# Designing an antibody against a DUF6916 protein

Our target is a DUF6916 domain-containing protein from Oxalobacteraceae. The site we will look at spans a short helix, several strands and the loops around them.

Here is the target: MTISLEQVHPLIGNKFQLETSNGVMHLELVEAEERPRRGIPENFRTPLLLIFAGSSRQPLAQDNYFVEHPALGRHVWTIAPTLADHAKGQYQRPHEDGGTCVYYQVFFN

And here is our starting antibody Fv: VH: QVQLVQSGAEVKKPGASVKVSCKGSGYNIKRSLVHWVRQAPGQRLEWIGEITPALSFTKYNQKFKGRVTLTVDISASTAYMELSSLRSEDTAVYYCARITYLRGGREIDVIWGQGTLVTVSS VL: DVVMTQSPLSLPVTPGEPASISCRSSQSLLYFLSPLVLNWYLQKPGQSPQLLIYGVSNRASGVPDRFSGSGSGTDFTLKISRVEAEDVGVYYCMQHNDYSATFGQGTKVEIK

Structure prediction before any mutation:
């Protein structure tokens, strides 16, 4: 089943569980947005961008991760660090573990 | 223009169940989060729970766990709250509220139903 | 569960004067970035609640700029720079975390 904007919009602010080589961690979904199709064929999905917030104390490299949320189940997503404009006003925000917020993107095309 | 219309007032006896409906027009319920909130006479607002229609995913206030069920009929753009094993302290106005996410989820809009009085009396 | 404590519970005001309402959470809300994390609602007499402020400090559509929200962590404030007669009613703060939402007790604002 393809993840849709309708499914993830109400999950903004929810924590998603990730499995990493160093154990389980969480990211908070902070933004979900469809991106312009820019002439892609009709049978391809509209691109979907998710932005997550994590801690500077547990940085993630770009990789595929097991990601889980009770409403969506378990998936494998490519997660990459981002300094994109949508995170600009939120960089340097404190994180609950004493670090600062760092941001990641997940892109479905 | 979006409007939420709730079902009419109900009078119930202790031990009965009630099902309140919340119908919207001119909108896609799948693009929303629906909260249910009640207010007993002279009391504060109290959150009952929420449903994510696109996922049929629910969260409940532990106070009501086991007695409340939230559902949605997407084709009818209608959310439902059913409360069972009614007690006199369940007498309240019950509200639905629809939350719509805008601008990538950085902005929200919230629209409330008119409220449904449920009276539980012997 | 997160407990939200409002102060004062009753706030008589003179039109044209400022008003300030405090809301304190029993747990820190600093790390939640959701637009639902801390909201303020007004319930005017005989009406359903209406959204004033979302995400701590953002005014909802159509809300006059005399309303402002601020705060972080456990302490949050709603300010009305110049109270008008139409501002009477009960003001509620509401937190929303991963599993639940909680309202404060409400602050009844009324004209002296």
């Amino acid at each position: 089943m393809t993840i849709s904007l309708e499914q993830v919009h109400p999950l903004i602010g929810n924590k998603f569980q990730l499995e990493t080589s160093n154990g389980v961690m969480h990211l908070e979904l902070v933004e979900a947005e469809e991106r312009p199709r820019r002439g892609i064929p009709e049978n391809f999905r509209t691109p979907l961008l998710l932005i997550f917030a994590g801690s500077s104390r547990q940085p993630l490299a770009q990789d595929n991760y097991f990601v889980e949320h009770p409403a969506l189940g378990r998936h494998v997503w490519t997660i990459a660090p981002t300094l994109a404009d949508h995170a600009k006003g939120q960089y340097q925000r404190p994180h609950e573990d004493g670090g600062t917020c760092v941001y990641y993107q997940v892109f479905f095309n | 223009q979006v409007q939420l219309v709730q079902s009419g007032a109900e009078v119930k006896k202790p031990g009965a169940s009630v099902k309140v409906s919340c119908k919207g027009s001119g909108y896609n319920i799948k693009r929303s989060l629906v909260h249910w909130v009640r207010q007993a006479p002279g009391q504060r607002l109290e959150w009952i729970g929420e449903i994510t229609p696109a996922l049929s995913f629910t969260k409940y206030n532990q106070k009501f766990k086991g007695r409340v069920t939230l559902t949605v009929d997407i084709s009818a753009s209608t959310a439902y709250m059913e409360l069972s094993s009614l007690r006199s302290e369940d007498t309240a106005v019950y509200y639905c509220a629809r939350i719509t996410y805008l601008r990538g989820g950085r902005e929200i809009d919230v629209i409330w139903g008119q409220g449904t009085l449920v009276t539980v009396s012997s | 569960d997160v407990v939200m404590t409002q102060s004062p519970l009753s706030l008589p005001v003179t039109p044209g004067e400022p008003a300030s309402i405090s809301c304190r959470s029993s747990q820190s809300l600093l790390y939640f970035l959701s637009p639902l994390v801390l909201n303020w609602y007004l319930q005017k007499p005989g009406q359903s609640p209406q959204l004033l402020i979302y995400g701590v400090s953002n005014r909802a559509s159509g809300v006059p700029d005399r309303f402002s929200g601020s705060g972080s962590g456990t302490d949050f404030t709603l300010k009305i720079s110049r109270v008008e007669a139409e501002d009477v009613g009960v003001y509620y703060c509401m937190q929303h975390n991963d599993y639940s939402a909680t309202f404060g007790q409400g602050t009844k604002v009324e004209i002296k």

Numbering runs sequentially along each chain, without an antibody scheme. The target's helix presents E6, H9 and P10, and a strand carries three glutamates, E28, E31 and E33. Keep in mind that the structures and binding effects you will meet are all computed, with nothing measured. We compare each variant with the best design so far, the baseline.

## 1. Heavy-chain K30Y/L33S

We begin in CDR-H1, where heavy-chain K30 rests against target E6 and heavy-chain L33 has no consistent partner. The calculation strongly disfavors K30Y/L33S, so the baseline stands. No reliable bound structure emerges. Losing a positive charge near the glutamate may hurt, or the leucine may support the antibody's own loops.

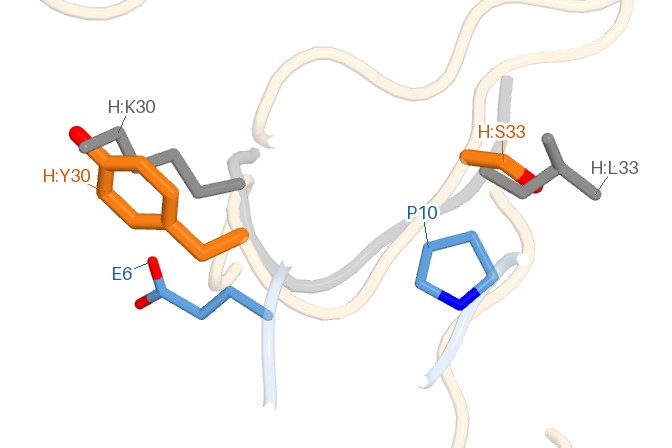
Heavy-chain K30Y/L33S overlaid on the baseline pose near target E6 and P10, with old side chains gray, new ones orange and target residues blue. Throughout, dashed lines are the polar contacts of just the one model drawn; the discussion ignores those that don't recur across predictions.

## 2. Heavy-chain R31Y and light-chain S34Q

Heavy-chain R31 forms a salt bridge with target E6, while light-chain S34, in CDR-L1, grazes target I12, G13 and E28. This pair is heavily disfavored, and we drop it. The antibody cannot be placed with confidence. Tyrosine cannot make that salt bridge, but either change could be responsible.

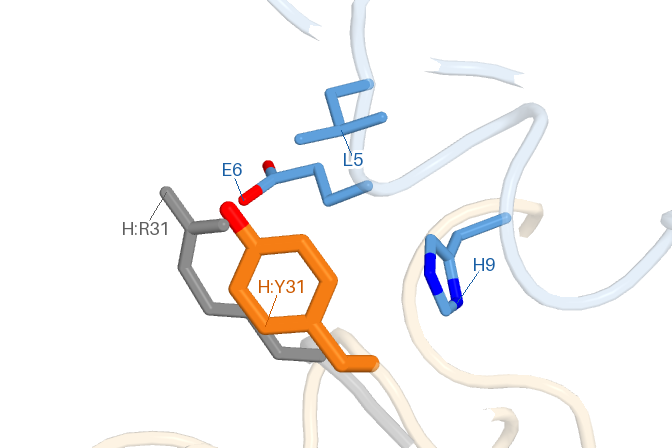
Heavy-chain R31Y with target L5, E6 and H9.

## 3. Heavy-chain G104R

Now to CDR-H3, where heavy-chain G104 makes a backbone-to-backbone hydrogen bond with target A32. G104R is favored by the calculation and becomes our baseline.

The arginine keeps that bond, lies against target E31 and E33, and forms a salt bridge with E31. Next door, heavy-chain R103 gains a backbone hydrogen bond to target H9. A long, positive side chain appears to suit this acidic strand, enough to outweigh the like charge of nearby target K88.

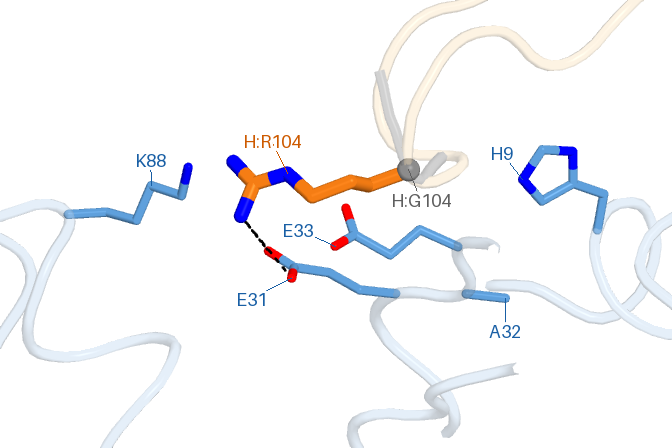
Heavy-chain G104R with target E31, A32, E33 and K88.

## 4. Heavy-chain N28S/R31D/R104D

Heavy-chain N28 brushes target E6, heavy-chain R31 leans on it, and heavy-chain R104 pairs with target E31. The three changes are disfavored by a wide margin and discarded. We have no dependable pose, but two aspartates now replace arginines that faced glutamates, so repulsion is a reasonable inference.

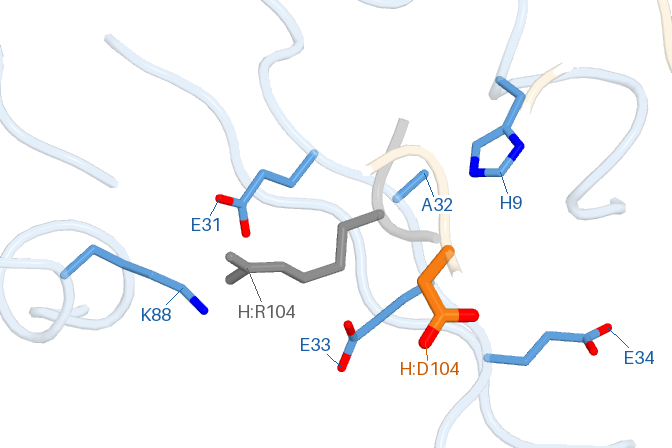
Heavy-chain R104D overlaid on the baseline pose near target E31, A32 and E33.

## 5. Heavy-chain V at 52, F at 101 and light-chain L at 32

Next come heavy-chain T52V/Y101F and light-chain F32L. The threonine, in CDR-H2, touches target P10; the CDR-H3 tyrosine covers target H9, P10 and I12; and the CDR-L1 phenylalanine skims target E28. The calculation favors this variant, and we carry all three changes forward.

Each new residue keeps the same partners. Elsewhere, heavy-chain F57 reaches target H69, and light-chain D98 reaches target K15. Shedding two hydroxyls may suit the nonpolar surface around the proline, though no single change can claim the gain.

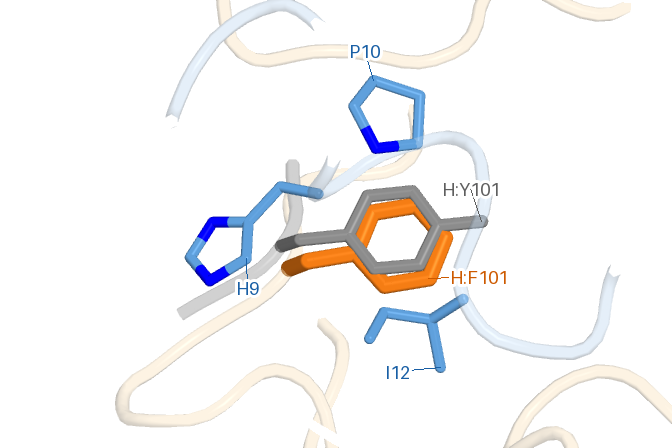
Heavy-chain Y101F with target H9, P10 and I12.

## 6. Heavy-chain V52N/L55M/R104K

Heavy-chain V52 sits on target P10, heavy-chain L55 meets target Q7, L11 and L72, and heavy-chain R104 now bridges to both target E31 and E33. This combination is sharply disfavored, leaving the baseline in place. Its binding geometry is uncertain. Asparagine may be too polar beside the proline, or lysine may lack arginine's spread of hydrogen bonds; we cannot exclude the methionine either.

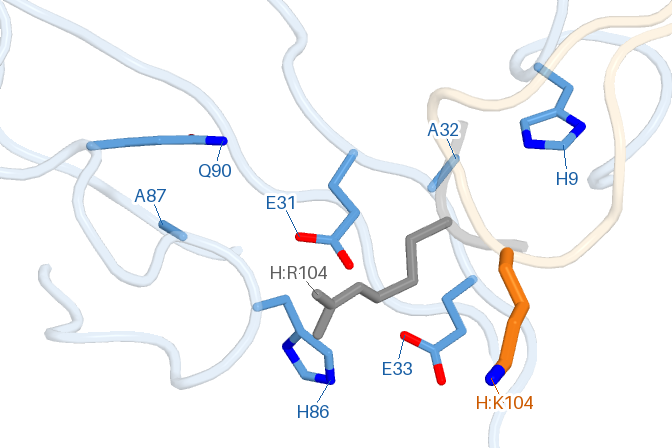
Heavy-chain R104K with target E31, A32, E33 and H86.

## 7. Heavy-chain L33I/R103K

Heavy-chain L33 only just reaches target P10, and heavy-chain R103 has its backbone hydrogen bond to target H9. The calculation is essentially indifferent to L33I/R103K, so we keep the baseline.

Isoleucine settles against the proline, and lysine preserves the backbone bond. Heavy-chain L55 also gains target A71, and heavy-chain R106 bonds to the backbone of target H86. Notice that added contacts need not improve predicted binding.

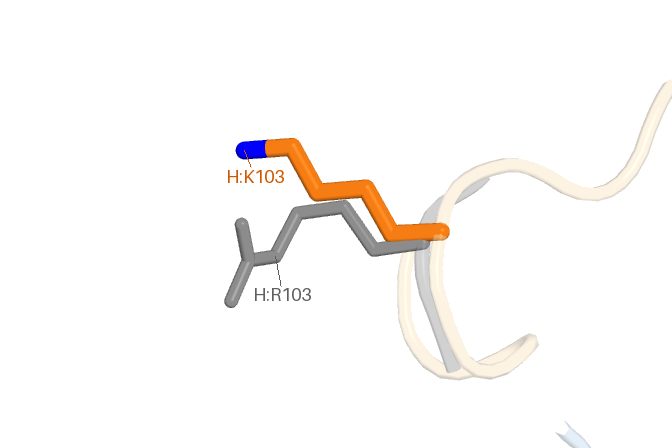
Heavy-chain R103K, with no target residue near enough to draw.

## 8. Heavy-chain F101L

What happens if heavy-chain F101, lying across target H9, P10 and I12, becomes leucine? The variant is strongly disfavored, and phenylalanine stays. No convincing pose is found, and here one change is responsible. Hydrophobicity alone seems insufficient: since tyrosine and phenylalanine both fit, this patch probably needs a broad, flat ring.

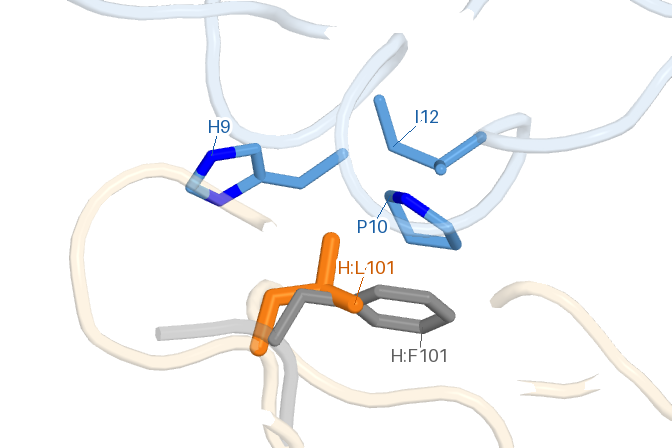
Heavy-chain F101L overlaid on the baseline pose near target H9, P10 and I12.

## 9. Light-chain S34E

In this baseline, light-chain S34 makes a backbone hydrogen bond to target E28. S34E is disfavored by the calculation, and we retain serine. The glutamate touches target G13 but brings its negative charge close to target E28. That repulsion likely outweighs the gains elsewhere, including a salt bridge from light-chain D98 to target K15.

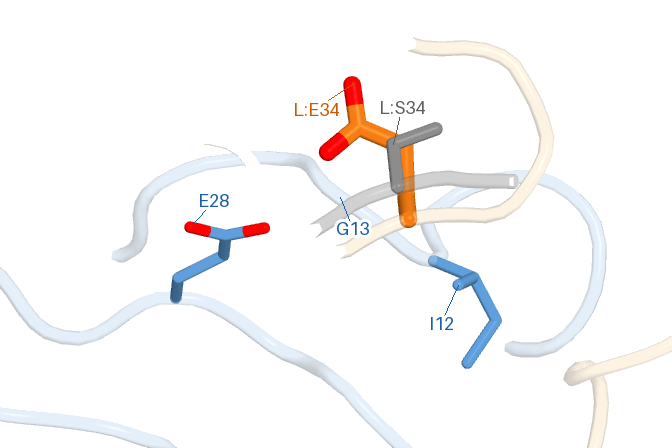
Light-chain S34E with target I12, G13 and E28.

## 10. Heavy-chain R104N/G105V and light-chain S34Y

Heavy-chain R104 pairs with target E31 and E33, heavy-chain G105 lightly touches target H9, I12 and A32, and light-chain S34 bonds to target E28. The calculation heavily disfavors the trio, so we set it aside. Without a trustworthy pose, we can only suspect the lost salt bridges, or crowding where two small residues become bulkier.

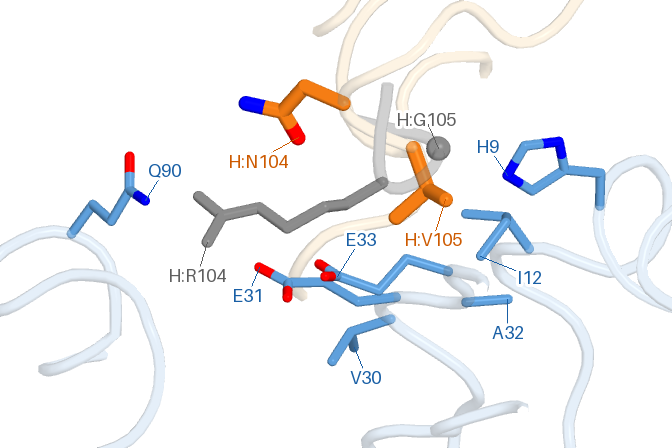
Heavy-chain R104N/G105V overlaid on the baseline pose near target H9, I12, E31, A32 and E33.

## 11. Heavy-chain L102G and light-chain L33Y

Heavy-chain L102 has no lasting target contact. Light-chain L33 rests on target V30 and R93, with a backbone hydrogen bond to target E28. Together these changes are favored, and both enter the baseline.

The tyrosine keeps those contacts, adds packing against target E28, A53 and Y103, and hydrogen-bonds to that Y103. Heavy-chain R31 regains its salt bridge and heavy-chain R103 reaches target E33, although some contacts go, including heavy-chain F101 with target I12. The ring plausibly fills its patch better, but glycine may also help by letting CDR-H3 adjust.

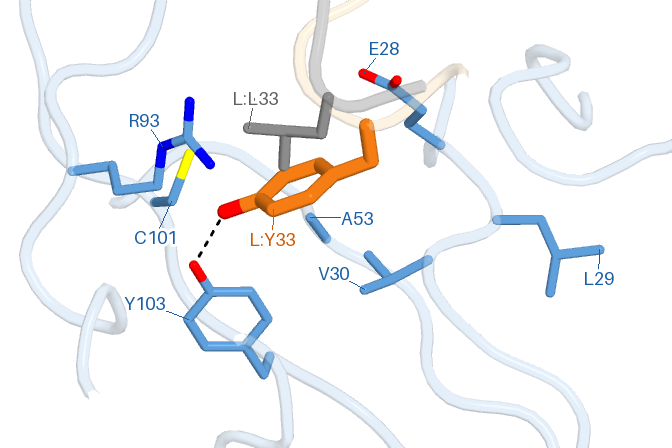
Light-chain L33Y with target E28, V30, A53, R93 and Y103.

## 12. Heavy-chain K30R and light-chain V37R

Heavy-chain K30 still lies against target E6, while light-chain V37 has no regular partner. This variant is neither favored nor disfavored, and the baseline holds. Heavy-chain R30 adds a salt bridge to target E6, and light-chain R37 remains unengaged. Meanwhile heavy-chain R106 loses its hydrogen bond to the backbone of target V30, so the effects may cancel.

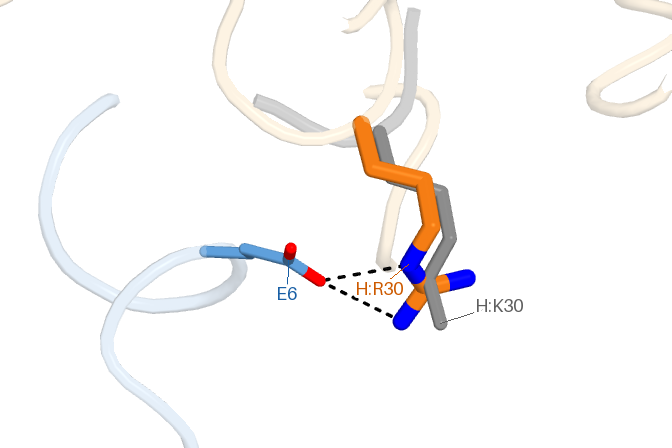
Heavy-chain K30R with target E6.

## 13. Heavy-chain F101I and light-chain S34T

Heavy-chain F101 now covers target H9 and P10, and light-chain S34 touches target G13. The pair is strongly disfavored by the calculation, and we keep neither change. The model cannot settle on a complex. As with leucine earlier, the missing ring is the likely cause, although threonine may contribute.

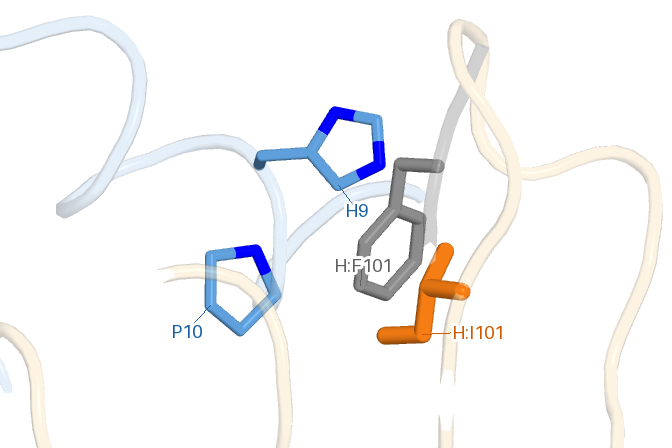
Heavy-chain F101I with target H9 and P10.

## 14. Heavy-chain I108F and light-chain Y31F

Heavy-chain I108 makes no persistent target contact, and light-chain Y31 leans on target K15. By a large margin, the calculation disfavors these two phenylalanines, so the baseline is unchanged.

Heavy-chain F108 still finds no partner, while light-chain F31 lies against target P94, H95 and E96. Its neighbors lose ground: light-chain L30 leaves target E96, and light-chain L32 and Y33 lose hydrogen bonds to target E28 and Y103, respectively. CDR-L1 seems to have shifted, and either change might cause that.

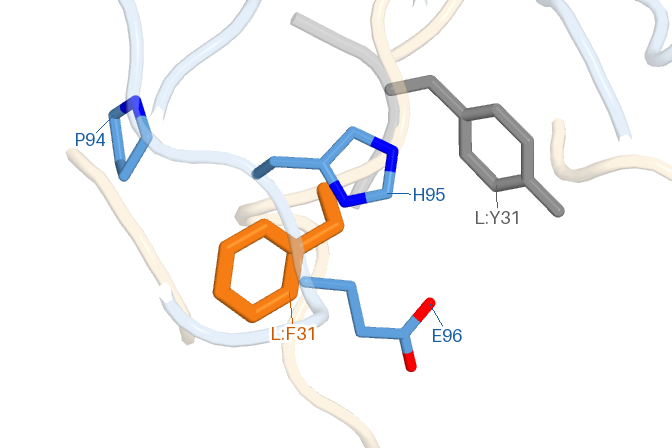
Light-chain Y31F near target P94, H95 and E96, with the baseline antibody overlaid on the new pose.

## 15. Heavy-chain L55V and light-chain L30A

Here two leucines shrink: heavy-chain L55 touches target Q7, A71 and L72, and light-chain L30 touches target E96. The calculation shows no real preference, so both leucines stay.

Valine keeps only target Q7, and alanine has no stable contact. Heavy-chain F57 picks up target H69, and light-chain Y31 trades target K15 for P94 and H95. Perhaps such adjustments compensate, or these leucines contribute little.

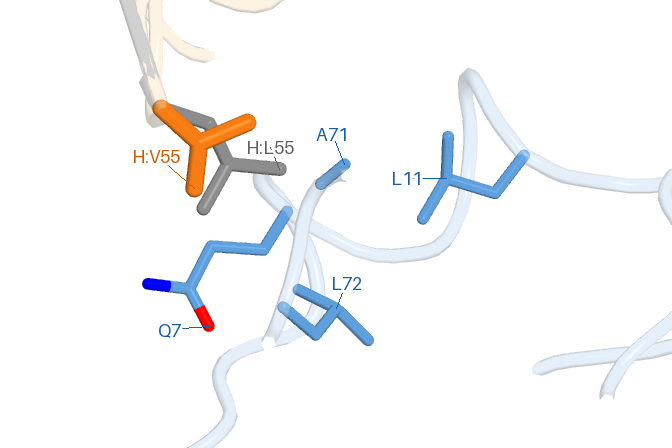
Heavy-chain L55V with target Q7, L11, A71 and L72.

## 16. Heavy-chain A54N/G102N/E107Y

Heavy-chain A54 nestles against target E6 and Q7, heavy-chain G102 grazes target H9, and heavy-chain E107 has no steady partner. The calculation strongly disfavors this set, and we leave it behind. Larger residues may crowd the helix or reshape CDR-H3, but with no reliable pose, contacts cannot tell us.

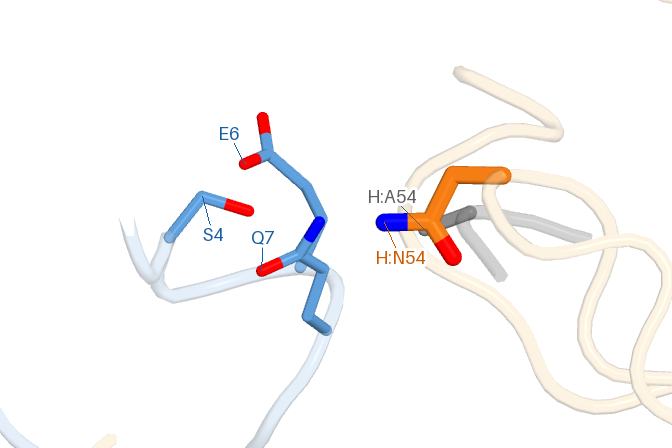
Heavy-chain A54N overlaid on the baseline pose near target S4, E6 and Q7.

## What this target wants

Our best design is variant 11, carrying heavy-chain T52V/Y101F/L102G/G104R and light-chain F32L/L33Y. The calculation strongly favors it over the start and predicts its interface with confidence.

Here is its sequence: VH: QVQLVQSGAEVKKPGASVKVSCKGSGYNIKRSLVHWVRQAPGQRLEWIGEIVPALSFTKYNQKFKGRVTLTVDISASTAYMELSSLRSEDTAVYYCARITFGRRGREIDVIWGQGTLVTVSS VL: DVVMTQSPLSLPVTPGEPASISCRSSQSLLYLYSPLVLNWYLQKPGQSPQLLIYGVSNRASGVPDRFSGSGSGTDFTLKISRVEAEDVGVYYCMQHNDYSATFGQGTKVEIK

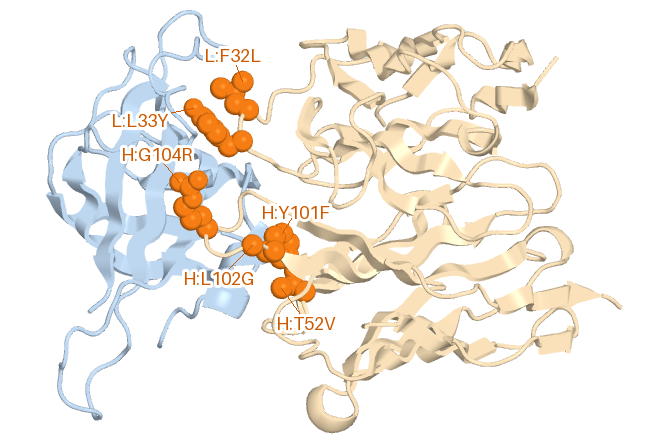
The whole final complex, with the target pale blue, the antibody pale orange and side chains that differ from the start as orange spheres.

So what should you take away? Along the target's acidic strand, the predictions favor arginine at heavy-chain 104, pairing with target E31 while the backbone bonds to target A32. Over target H9 and P10, they favor an aromatic ring at heavy-chain 101. Single changes support both lessons.

Other preferences come from combined changes and are less certain. The predictions favor tyrosine at light-chain 33, reaching target V30, R93 and Y103, along with valine at heavy-chain 52, glycine at heavy-chain 102, and positive residues at heavy-chain 30 and 31 facing target E6. Heavy-chain 55 and light-chain 30 appear to tolerate smaller side chains.

For predicted binding, avoid acidic residues facing the target's glutamates, aliphatic replacements at heavy-chain 101, and changes that disturb the hydrogen bonds of CDR-L1. Keep serine at light-chain 34, since every variant replacing it is disfavored. In short, the predictions favor positive charge against this target's glutamates, with aromatic rings on the patches beside them.